# Shaping a nanobody against a head-to-tail stopper

The target is the head-to-tail stopper from Acrocarpospora macrocephala.

Target sequence: MAGLPEIWLVHEVQVEPFAGAGAYGDTFGPAVTRAGFMEEKRRKIRDKNGAEVVSNSTFYTQLDHVADFPVGSRVAYAGRVSKVLTADRHDGAGLPLPSHLEVYLQ

Starting nanobody, numbered sequentially along its chain: QVKLEESGGGLVQAGGSLRLSCAASGRTFSDYVMGWFRQTPGKERELVAAINLNGGSTHYADSVKGRFTISRDNAKSTVYLQMNSLKPEDTAVYYCAALSLSTFSQYWGPGTQVTVSS

All structures and outcomes here come from a structural model, so they are plausible predictions that no experiment has checked.

## The CDR loops around target W8 and E39

What happens when the starting nanobody takes G35H, S57D and S102A together? The predicted effect is strongly negative. Binder G35, S57 and S102 only graze target W8, E40 and L97, respectively, and the variant cannot be placed reliably. Histidine may crowd W8, or aspartate may repel E40, but the old contacts do not single out a cause.

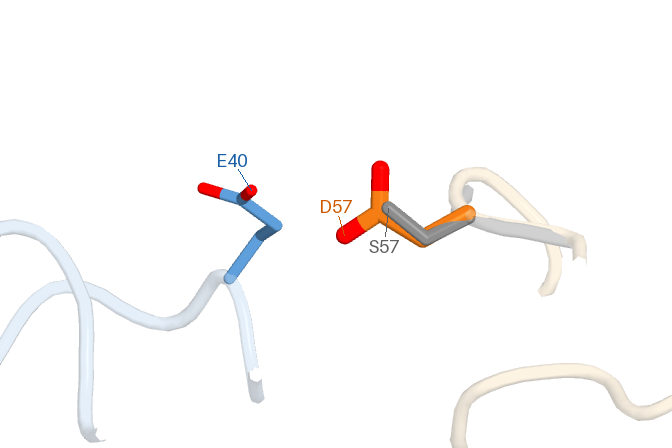
S57D near target E40, with the variant laid onto the earlier pose, the old side chain gray, the new one orange and target residues blue. Each close-up shows one of several predicted models, with close polar atoms joined by dashes; the discussion ignores those that don't recur across predictions.

How do A97L and L101I fare in CDR3? This variant is expected to be a much weaker binder. In the parent, A97 rests against target W8, and L101 against target E39 and Y60. No dependable binding geometry emerges afterward. Both edits stay hydrophobic, so shape is the likely issue: leucine is bulkier than alanine, and isoleucine branches closer to the backbone than leucine.

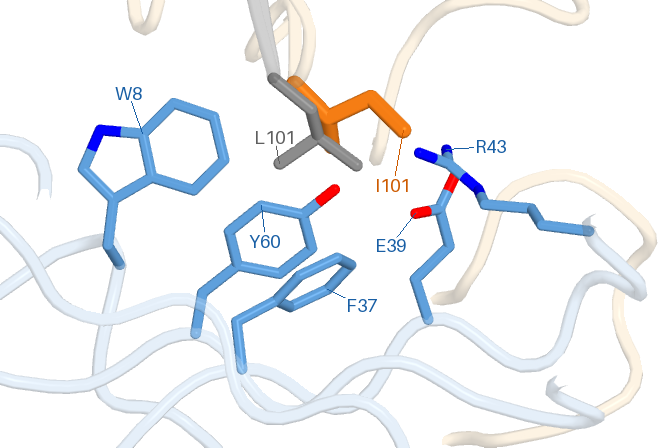
L101I with target W8, F37, E39, R43 and Y60.

What about N52K in CDR2, with A98Y and L99Y in CDR3? The combination is predicted to be very harmful. Binder N52 originally meets target F37, while L99 lies against target W8 and A98 brushes it. The model finds no convincing arrangement for the variant, perhaps because adjacent tyrosines need more room than W8 leaves.

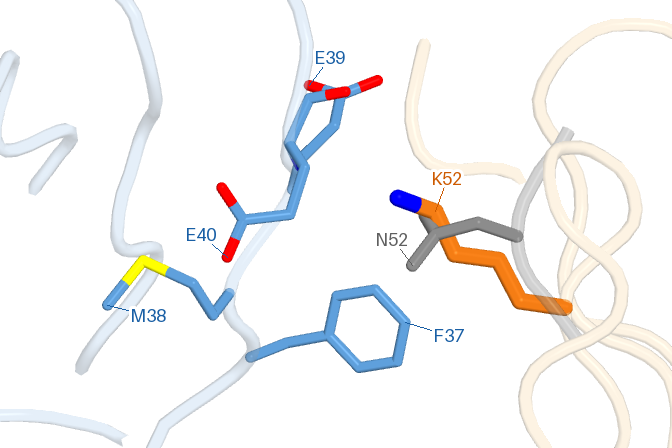
N52K with target F37, M38, E39 and E40.

What do V33G in CDR1 and L101M in CDR3 do? They make a better predicted binder, which becomes the parent. Glycine gives up most of valine's contact with target W8 and F37. Meanwhile, binder residue 101 trades target E39 for F37 and keeps Y60, plausibly because flexible methionine fits well between aromatic rings. In CDR2, N52 gains a hydrogen bond to target E40, N54 bonds to its backbone, and S57 meets target H11. Neither edit can take the credit alone.

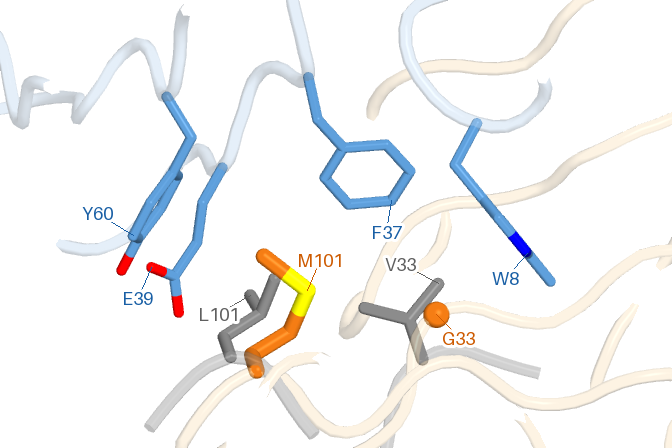
L101M and V33G with target W8, F37, E39 and Y60.

## The binder against target Y60 and P98

Where do L53Y, M101S and F104M take this parent? Their predicted effect is sharply negative. Binder Y53 touches target K41 where leucine touched E39. S101 hydrogen-bonds to target E39 and keeps Y60 but lets go of F37, while M104 swaps target L4 for W8. The binder shifts, its N52 loses bonds to target E40 and the M38 backbone, and its E44 approaches the like-charged target E6. The new polar contact seems poor compensation.

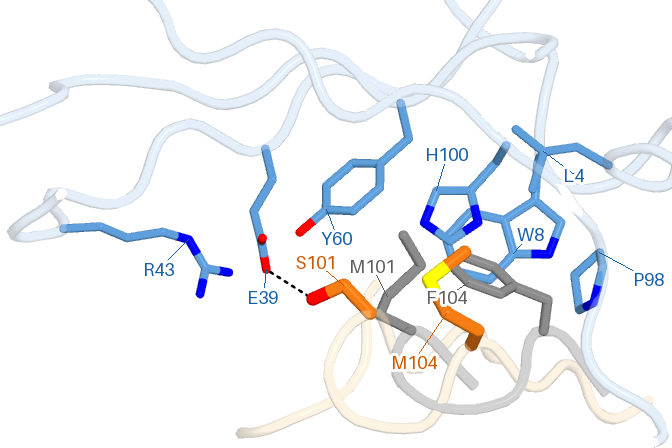
F104M and M101S with target L4, W8, E39, Y60, P98 and H100.

How does the parent respond to G56N, L99W and F104Y? A far weaker binder is expected, although each new side chain adds contacts. Binder N56 hydrogen-bonds to target E40, W99 extends to target L4 and F37, and Y104 bonds to target H100 and E102. However, binder N52 and S57 both lose their bonds to E40, which may matter more than the additions.

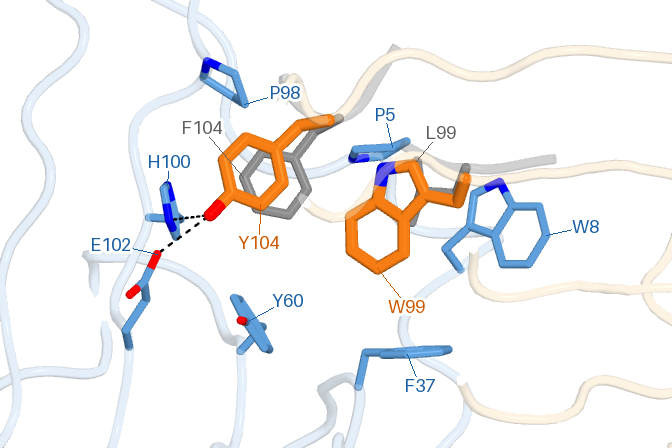
F104Y and L99W with target P5, W8, F37, Y60, P98, H100 and E102.

## CDR2 beside target H11, E40 and Y77

What follows from the neighboring edits S57P and T58N? They are predicted to do substantial harm. Binder S57 touches target H11 and hydrogen-bonds to E40 and Y77, whereas proline, with no hydroxyl, simply rests on Y77 and A78. Residue 58 loses its faint contact with target H11, and binder N52 loses target F37 and its bond to E40. Proline's constraint on the backbone may disturb the loop.

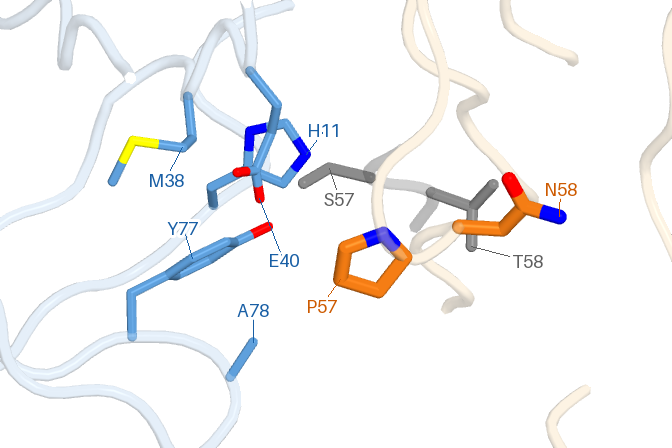
S57P and T58N with target H11, M38, E40, Y77 and A78.

How do A50F, N54Y and S57I work out together? The set is predicted to be helpful, and this variant becomes the parent. Alanine hardly reaches target V10, but binder F50 contacts target V10, H11 and F37. I57 exchanges serine's hydrogen bonds for nonpolar contact with target Y77 and A78, while Y54 gives up the bond to the target E40 backbone.

The binder shifts, with its N52 now lying against target E40 and bonding to H11, E40 and Y77. Added hydrophobic coverage with a polar anchor still in place probably explains the gain, though no edit is isolated.

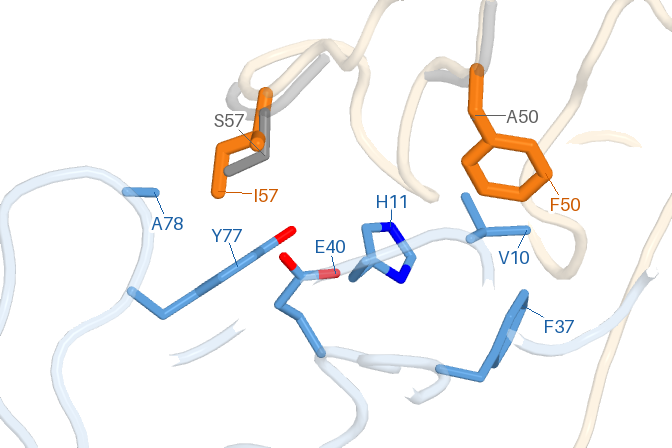
S57I and A50F with target V10, H11, F37, E40, Y77 and A78, the old binder laid onto the new pose.

What if CDR2 then takes N52L and L53N? The result is a much poorer predicted binder. Leucine at 52 touches target M38 and E40 but cannot make asparagine's side-chain hydrogen bonds. N53, replacing a nearly idle leucine, bonds to the target E40 backbone, yet binder I57 loses target A78 and binder S102 loses its bond to target K41. A polar group next door apparently cannot stand in for N52.

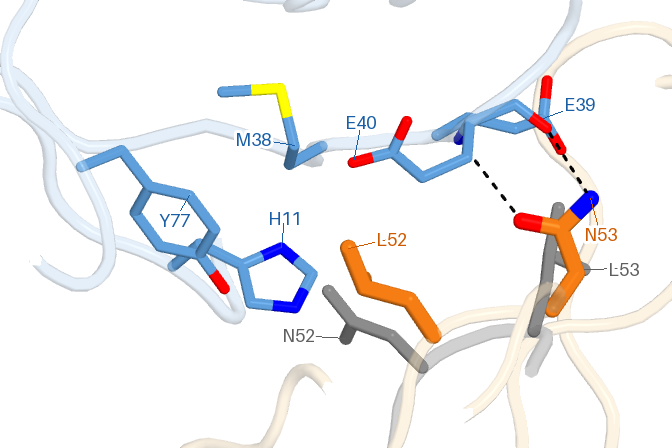
N52L and L53N with target H11, M38, E39, E40 and Y77.

And F50I paired with S102R? The predicted effect is heavily negative. Binder I50 keeps target V10 but loses H11 and F37. S102 hydrogen-bonds to target E39 and K41 in the parent, whereas arginine only skims target L97. The binder moves, and its N52 parts from target E40. Both the ring at 50 and the small hydroxyl at 102 may be missed.

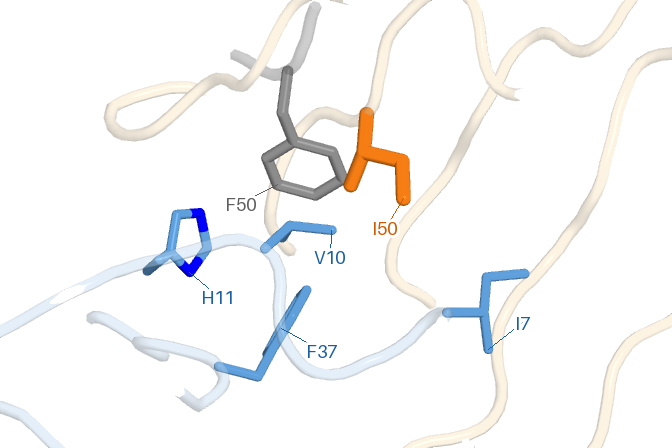
F50I with target I7, V10, H11 and F37.

## CDR3 along target W8, F37 and E39

What comes of M101Y and S102D? Together they are predicted to be highly harmful. The parent's M101 nestles among target L4, W8, F37 and Y60, and its backbone bonds to target E39, as does S102. The variant has no trustworthy placement. A rigid ring may not fit methionine's space, and aspartate would bring a negative charge beside E39.

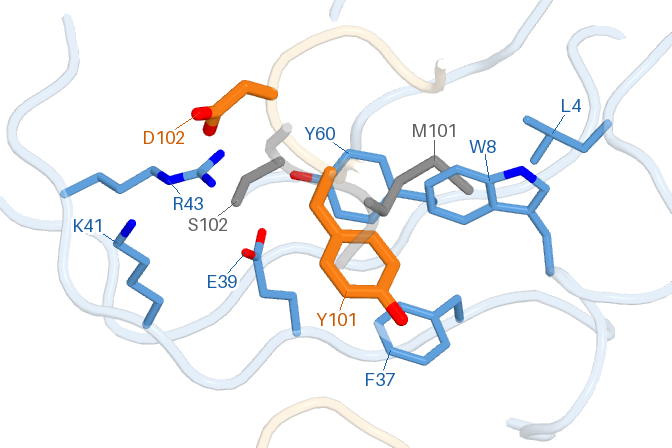
M101Y and S102D with target L4, W8, F37, E39, K41, R43 and Y60.

How does M101S fare alongside Q106D? Expect a much weaker binder. Both original side chains touch target W8, and the model cannot settle on a complex once they are replaced. Serine is probably too short and polar for methionine's hydrophobic site, while aspartate is a shorter, charged substitute for glutamine.

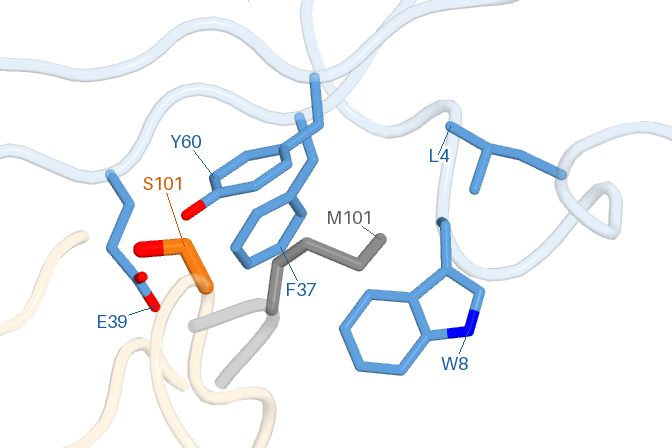
M101S with target L4, W8, F37, E39 and Y60, the variant laid onto the earlier pose.

What is the effect of I57T with L99P? It is predicted to be strongly negative. In the parent, I57 covers target Y77 and A78, and L99 covers target W8 and F37. The variant's position is uncertain, but threonine offers less nonpolar surface, and proline could bend CDR3 out of shape.

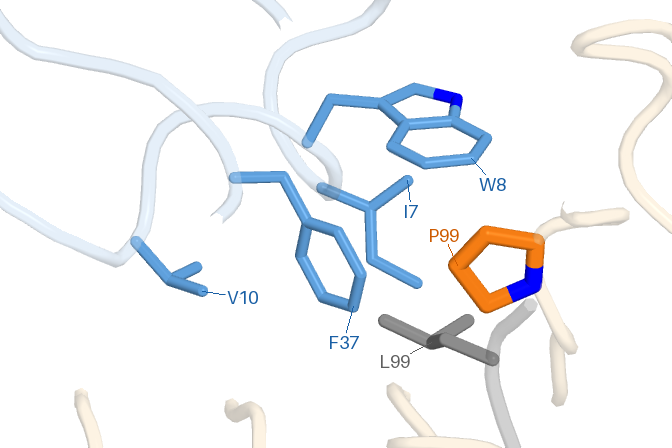
L99P with target I7, W8, V10 and F37.

What do Y54F, L99G and F104Q bring? They yield a far poorer predicted binder, docked in a different way. Binder residue 54 loses its light touch on target E40. G99 makes a backbone hydrogen bond to target W8 but has no side chain to cover it. Q104 leaves target W8 and L97, keeps P98, and bonds to the backbones of target G3 and S99. Stripping hydrophobic side chains from CDR3 plausibly unseats the binder.

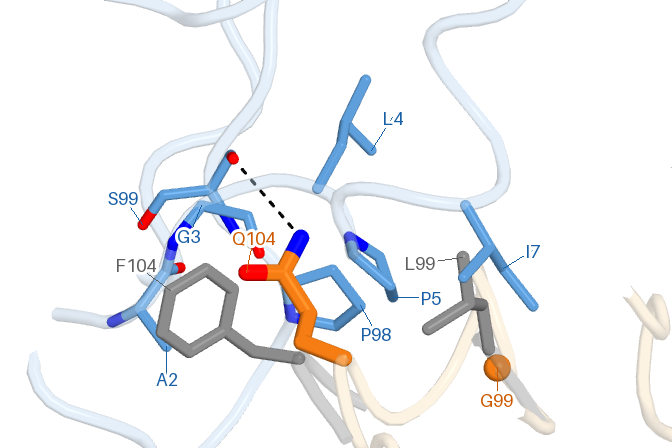
F104Q and L99G with target A2, G3, L4, P5, I7, P98 and S99, the old binder laid onto the new pose.

What if Y54N and M101L restore the starting residues at those positions? The pair is predicted to be very harmful, and no clear binding mode remains. Binder Y54 has little contact with target E40, so suspicion falls on M101, whose site among target L4, W8, F37 and Y60 may not suit branched leucine. An indirect role for Y54 remains possible.

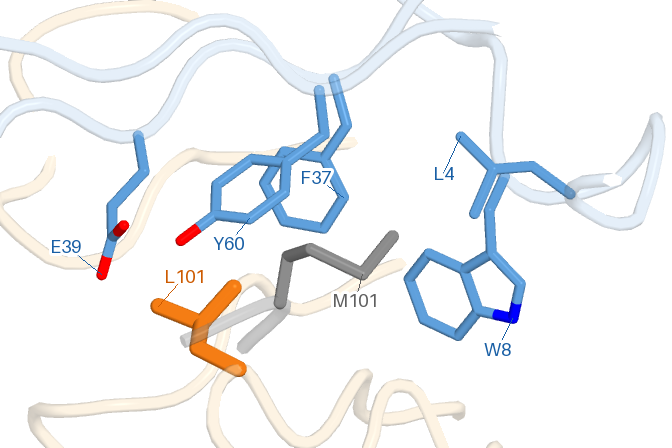
M101L with target L4, W8, F37, E39 and Y60.

## The binder around target L97 and P98

How do F50I, Y54W and F104H combine? The variant is expected to be a weaker binder, though the drop is less steep than in the earlier setbacks. Binder I50 trades target H11 and F37 for W8, and W54 reaches target E39 and K41. H104 leaves target W8 and L97, keeps P98, and bonds to target H100 and the A2 and G3 backbones. As the binder shifts, its N52 again loses target E40, a loss the new contacts seemingly do not offset.

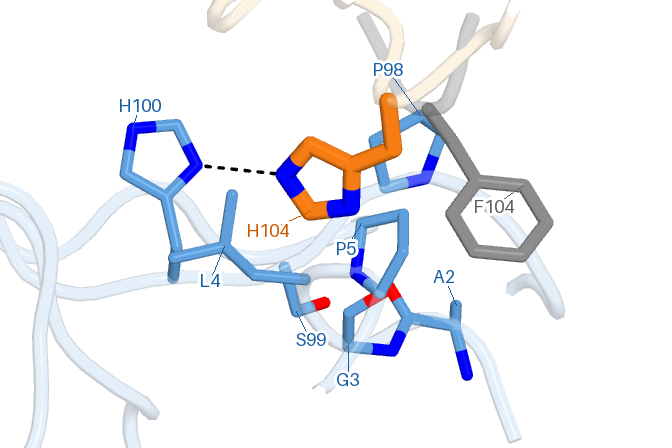
F104H with target A2, G3, L4, P5, P98, S99 and H100, the old binder laid onto the new pose.

What happens with L99F and F104P? The predicted effect is severely negative. The parent's L99 and F104 both touch target W8, with L99 also on target F37 and F104 on target L97 and P98. The variant finds no reliable fit. Phenylalanine may be too broad at 99, while proline removes the ring at 104 and restricts the backbone.

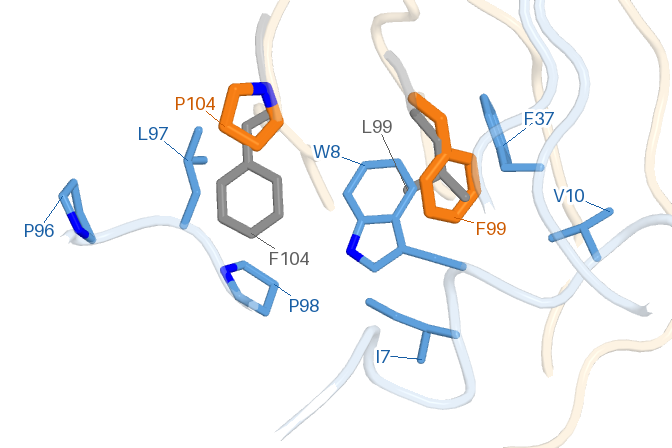
F104P and L99F with target I7, W8, V10, F37, P96, L97 and P98, the variant laid onto the earlier pose.

## What this target wants

The best design carries V33G, A50F, N54Y, S57I and L101M. It is a far better predicted binder than the start, with a confidently modelled interface.

Final sequence: QVKLEESGGGLVQAGGSLRLSCAASGRTFSDYGMGWFRQTPGKERELVAFINLYGGITHYADSVKGRFTISRDNAKSTVYLQMNSLKPEDTAVYYCAALSMSTFSQYWGPGTQVTVSS

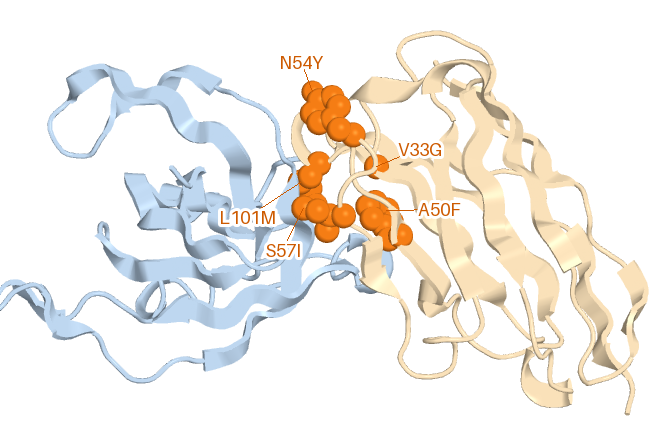
The whole final complex, with the target pale blue, the binder pale orange and side chains that differ from the start as orange spheres.

Because edits always came in groups, preferences at single positions are inferences. The predictions favor well-fitted hydrophobic side chains around target W8 and F37: leucine at binder 99, flexible methionine at 101, and phenylalanine at 104, which also covers target L97 and P98. In CDR2 they favor an aromatic ring at 50 against target V10, H11 and F37, and isoleucine at 57 against target Y77 and A78. Binder framework residues F37 and W108 meet target I7, and binder L47 meets target V10.

Around the acidic target residues, the predictions favor small, neutral hydrogen-bonding groups: binder N52 for E40, and binder S100 and S102 for E39. Binder G33 and Y54 are carried along without clear evidence of their own value.

They disfavor charge at binder 102, proline at 57, 99 or 104, aromatic rings at 99, and shorter, branched or aromatic replacements for M101. Extra contacts elsewhere appear to be a poor trade whenever binder N52 loses its hold on target E40.